Scientist: The target is a ParB/Srx family N-terminal domain-containing protein from Enterobacterales: MYSPYSEIYLQERQQKDKYEGIGMEYEGMPEDKWPKLYIKWDLRPENFHYSLDGENADSVLKLYKNGFSIGKASIGDIYENLFKNSIVGNSNDFWNVCDKRKACGVLGRWKEKELITPPIIRPYNNELIIAGGNHRFNVARLAGTKEITFITPTEDVDKISSIIPNVSWLPD

The starting design is a 74-residue minibinder: MTEEERKEIVELLEKLKKAFPEKAEYFESLIKAVKENPFDQPLADLLRSIANFMKDAGDEETKKTIKKLLEIIK

How does it sit?

Colleague: Its third helix supplies most contacts: binder Asp45 pairs with target Arg122, Ser49 hydrogen-bonds to the target backbone, and Phe53 nestles among target Val88, Phe94, Val97 and His135. Its second helix leans on target Asn85. All structures and outcomes here are computed, not measured.

Scientist: Does p.Met54Glu make the binder better or worse?

Colleague: Worse, by prediction. Binder Met54 only grazes target Val97, yet glutamate leaves no reliable bound model. A charge may be unwelcome beside that nonpolar residue.

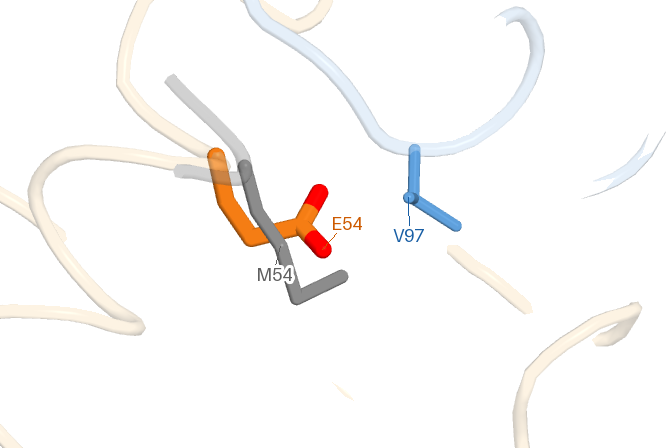
Binder p.Met54Glu near target Val97, with the old side chain gray, the new orange and target residues blue. Here and below, any dashes link polar atoms that lie close in one sampled model; some don't hold up in repeat predictions, and the text doesn't count them.

Scientist: Does p.Leu46Ile weaken the interaction?

Colleague: No, it is predicted to tighten greatly, making this the best design so far. Binder residue 46 keeps target Ile129 and trades Phe83 for Tyr124. Binder Tyr26 and Ser29 lose their hydrogen bonds to target Asn85, while binder Lys23 reaches target Ile87 and Asp93. The gain may owe more to this wider resettling than to isoleucine itself.

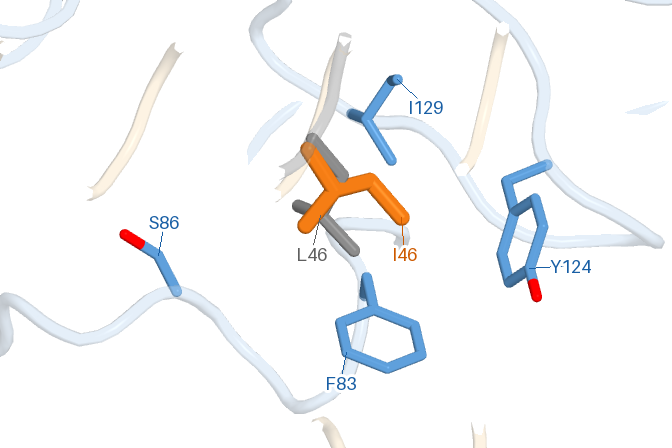
Binder p.Leu46Ile with target Phe83, Tyr124 and Ile129.

Scientist: True or false: adding p.Ser49Ile/p.Asn52His would cost binding.

Colleague: True, predicted binding falls sharply, with no dependable placement. Binder Ser49 hydrogen-bonds to target Asn134 and the Ile130 backbone, and binder Asn52 rests against target Asp53. Isoleucine lacks serine's hydroxyl, but either mutation could be responsible.

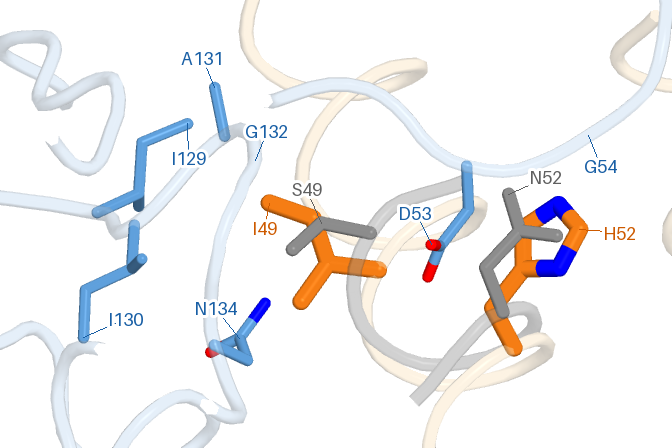
Binder p.Ser49Ile/p.Asn52His with target Asp53, Ile130 and Asn134.

Scientist: Would ordering p.Leu30Asn/p.Phe53Arg give me a better binder?

Colleague: No, a far worse one is expected, and its position is uncertain. Binder Leu30 covers target Phe83, and binder Phe53 fills a largely nonpolar pocket. Both mutations put polar groups where greasy ones fit, so their effects cannot be separated.

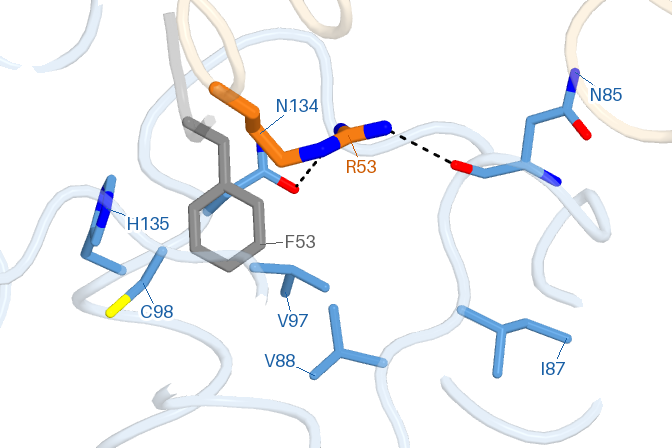
Binder p.Phe53Arg with target Ile87, Val88, Val97 and His135.

Scientist: Is p.Gln41Arg/p.Phe53Ala worse than the best design so far?

Colleague: Yes, it is modelled to bind far worse, without a trustworthy arrangement. Binder Gln41 hydrogen-bonds to the backbone of target Leu63, which arginine might disturb. Alanine would leave the pocket around binder Phe53 mostly empty, a plausible but unisolated cause.

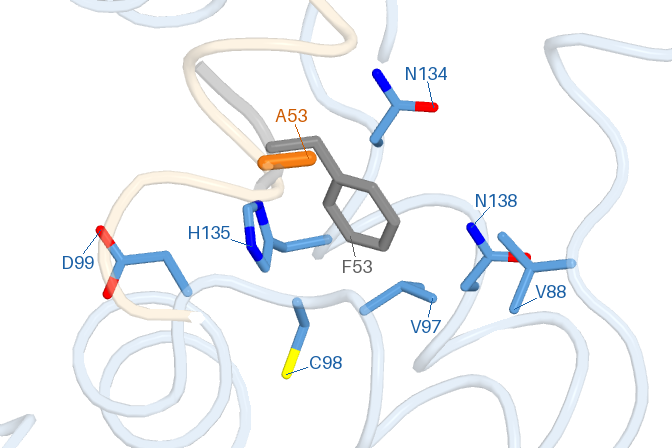
Binder p.Phe53Ala with target Val88, Val97, Cys98 and His135.

Scientist: Could you assess whether p.Ser49Met makes a better or worse binder?

Colleague: A far worse one, computationally; no convincing complex emerges. This mutation stands alone, so binder Ser49 itself matters. Lying against target Ala131 and bonding to Ile130 and Asn134, it probably needs both its small size and its hydroxyl.

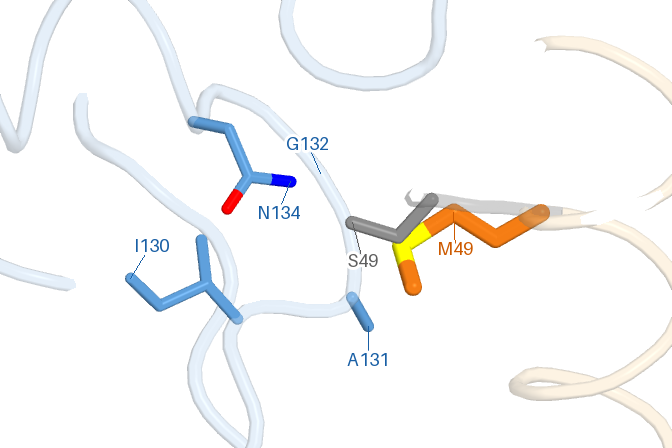
Binder p.Ser49Met with target Ile130, Ala131, Gly132 and Asn134.

Scientist: Does p.Phe20His/p.Ser49Glu weaken the interaction?

Colleague: Yes, severely in the prediction, which cannot place the binder with confidence. Binder Phe20 touches target Val97, and histidine is less hydrophobic. Glutamate can accept hydrogen bonds but, like the other replacements for binder Ser49, may be too big. Either change could contribute.

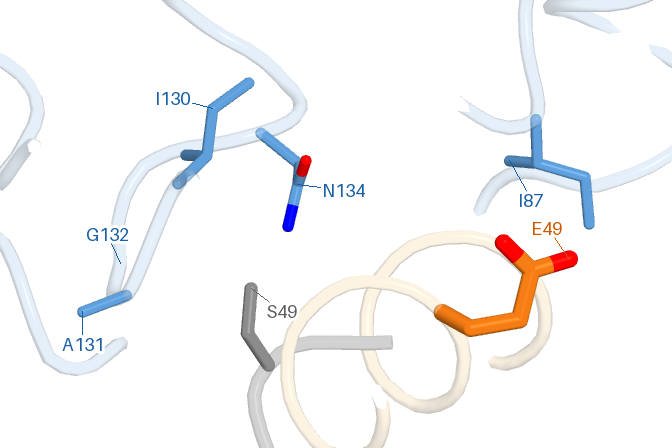
Binder p.Ser49Glu, overlaid on the earlier design's pose, with target Ile130, Ala131 and Asn134.

Scientist: True or false: p.Gln41Asp/p.Asp45Leu would cost some binding.

Colleague: True, a loss is predicted. Binder residue 41 gives up its hydrogen bond to target Leu63. At binder position 45, leucine cannot keep aspartate's salt bridge to target Arg122 or hydrogen bond to Tyr64. Binder Leu43 also slips off target Tyr124. The lost polar contacts probably matter, in unknown shares.

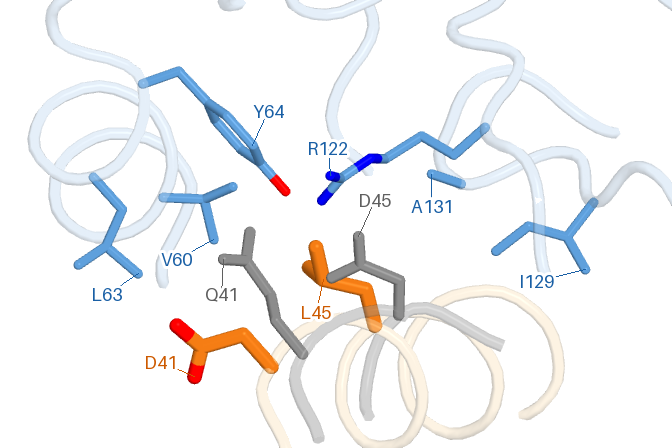
Binder p.Gln41Asp/p.Asp45Leu with target Leu63, Tyr64 and Arg122.

Scientist: Would ordering p.Ser29Thr/p.Leu43Ser give me a better binder?

Colleague: No, the model expects a far worse one. Binder residue 29 keeps target Phe83 but loses Lys84, and serine at 43 hardly reaches target Tyr124, where leucine lay. Binder Tyr26 swaps target Ser86 for Phe83, and binder Lys23 stops packing against target Asp93. Thinner packing may contribute, though these modest shifts don't fully explain the drop.

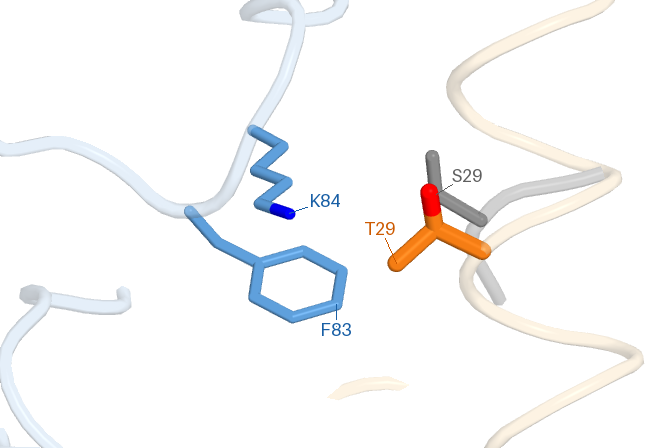
Binder p.Ser29Thr with target Phe83 and Lys84.

Scientist: Is the binder worse after p.Phe53Tyr?

Colleague: Yes, it is predicted to bind far worse, with no credible docking. The only addition is a hydroxyl. The pocket formed by target Val88, Phe94, Val97, Cys98 and His135 may have neither room nor a partner for it. With the arginine and alanine variants, this suggests a close fit to phenylalanine.

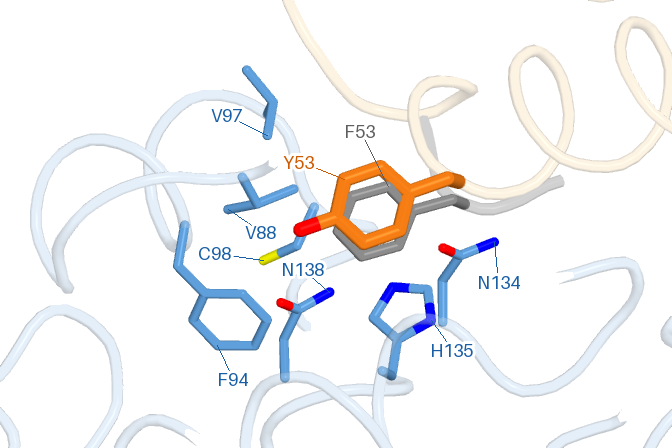
Binder p.Phe53Tyr with target Val88, Phe94, Val97, Cys98 and His135.

Scientist: Does p.Leu43Glu/p.Met54Gln turn it into a better or worse binder?

Colleague: Far worse, by prediction, and the binding mode is unresolved. In the best design so far, binder Leu43 meets target Tyr124, and binder Met54 meets target Ile87 and Val97. Polar replacements presumably suit these surfaces poorly, echoing the first round, though neither is isolated here.

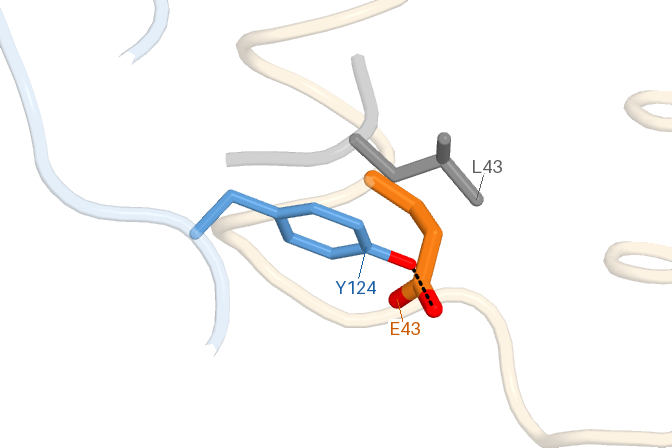
Binder p.Leu43Glu with target Tyr124.

Scientist: Does p.Asp45Glu/p.Asp56Gly weaken the interaction?

Colleague: No, the modelled interaction tightens, and both mutations join the best design so far. Binder Glu45 keeps the bonds to target Tyr64 and Arg122, although it leaves Ala131 and binder Leu43 loosens from target Tyr124. Glycine removes a binder acid that sat against the like-charged target Asp99. Relieved repulsion could explain the gain, but so could glutamate's longer reach.

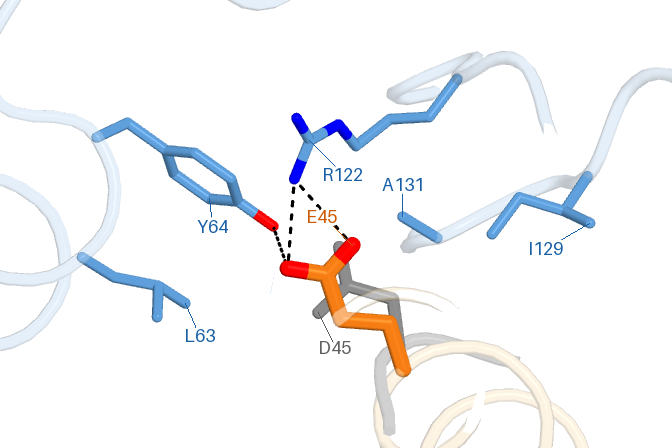
Binder p.Asp45Glu with target Tyr64, Arg122 and Ala131.

Scientist: True or false: p.Lys23Gln would cost binding.

Colleague: False; predicted binding is retained, about level, so lysine stays. Binder Lys23 forms a salt bridge with target Asp93 and a hydrogen bond to the Ile87 backbone. Glutamine instead hydrogen-bonds to Asp93 and touches Ile87 and Val97, so the charge seems dispensable.

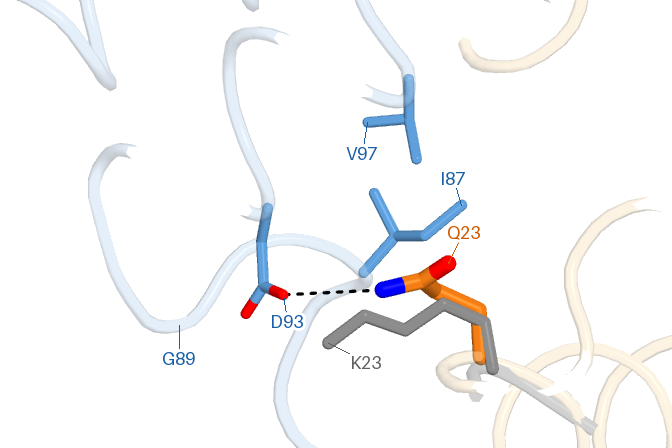
Binder p.Lys23Gln with target Ile87, Asp93 and Val97.

Scientist: Would ordering p.Tyr26His/p.Leu43Ala give me a better binder?

Colleague: No, a worse one is expected. Binder His26 keeps target Ile87 and gains a hydrogen bond to the Asn85 backbone, but loses tyrosine's contact with Ser86. Binder residue 43 only brushes target Tyr124 before and after. Smaller side chains may pack less well, though which matters is unclear.

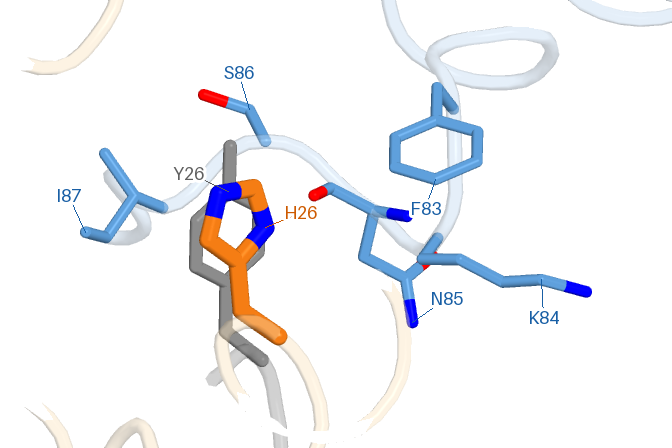
Binder p.Tyr26His with target Asn85, Ser86 and Ile87.

Scientist: Is the binder worse after p.Ile46Leu?

Colleague: No, it is predicted to bind better, and the mutation is kept. Binder Leu46 holds target Phe83 and Ile129 and releases Tyr124, which binder Leu43 now covers. Binder Tyr26 and Ser29 also settle onto Phe83. This reverses the second round's mutation, suggesting that the preferred isomer depends on the rest of the binder, here with Glu45 and Gly56.

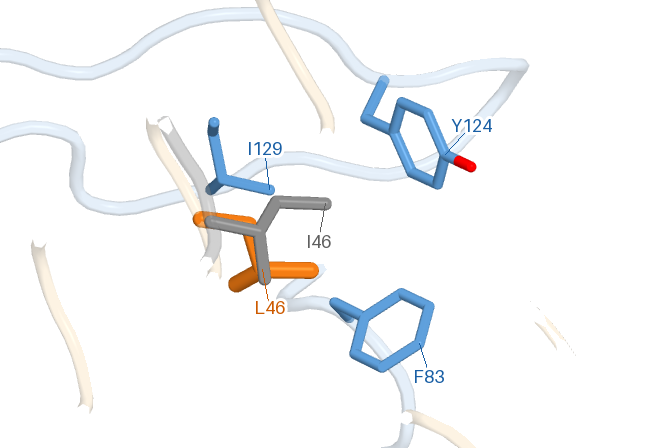
Binder p.Ile46Leu with target Phe83, Tyr124 and Ile129.

Scientist: Which design is best overall?

Colleague: That one, which differs from the start only by p.Asp45Glu/p.Asp56Gly: MTEEERKEIVELLEKLKKAFPEKAEYFESLIKAVKENPFDQPLAELLRSIANFMKGAGDEETKKTIKKLLEIIK

It is predicted to bind far better than the start, with a confidently modelled interface.

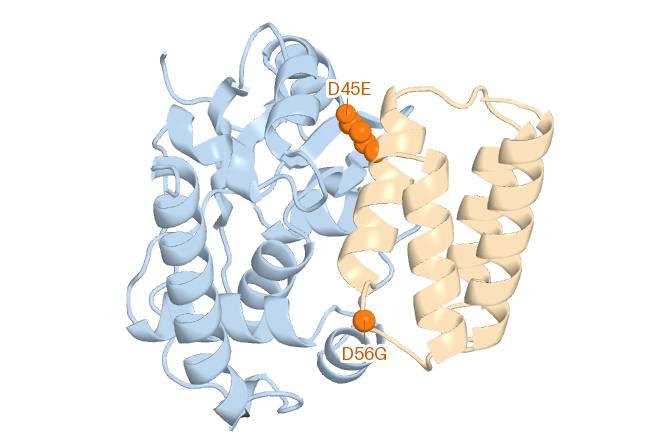
The final complex, target pale blue and binder pale orange, with the p.Asp45Glu/p.Asp56Gly positions as orange spheres.

Scientist: So what does this target want?

Colleague: The predictions favor phenylalanine at binder position 53, in the pocket around target Val97, and a small serine at 49, bonding to target Ile130 and Asn134. They favor a branched hydrophobe at 46 against target Ile129, and methionine at 54. Paired mutations suggest, less firmly, an acid at 45 for target Arg122 and Tyr64, leucine at 43 beside target Tyr124, and tyrosine at 26. Position 23 accepts lysine or glutamine. They argue against bulk at 49, even an added hydroxyl at 53, polar groups on the nonpolar contacts and, tentatively, an acid at 56 facing target Asp99.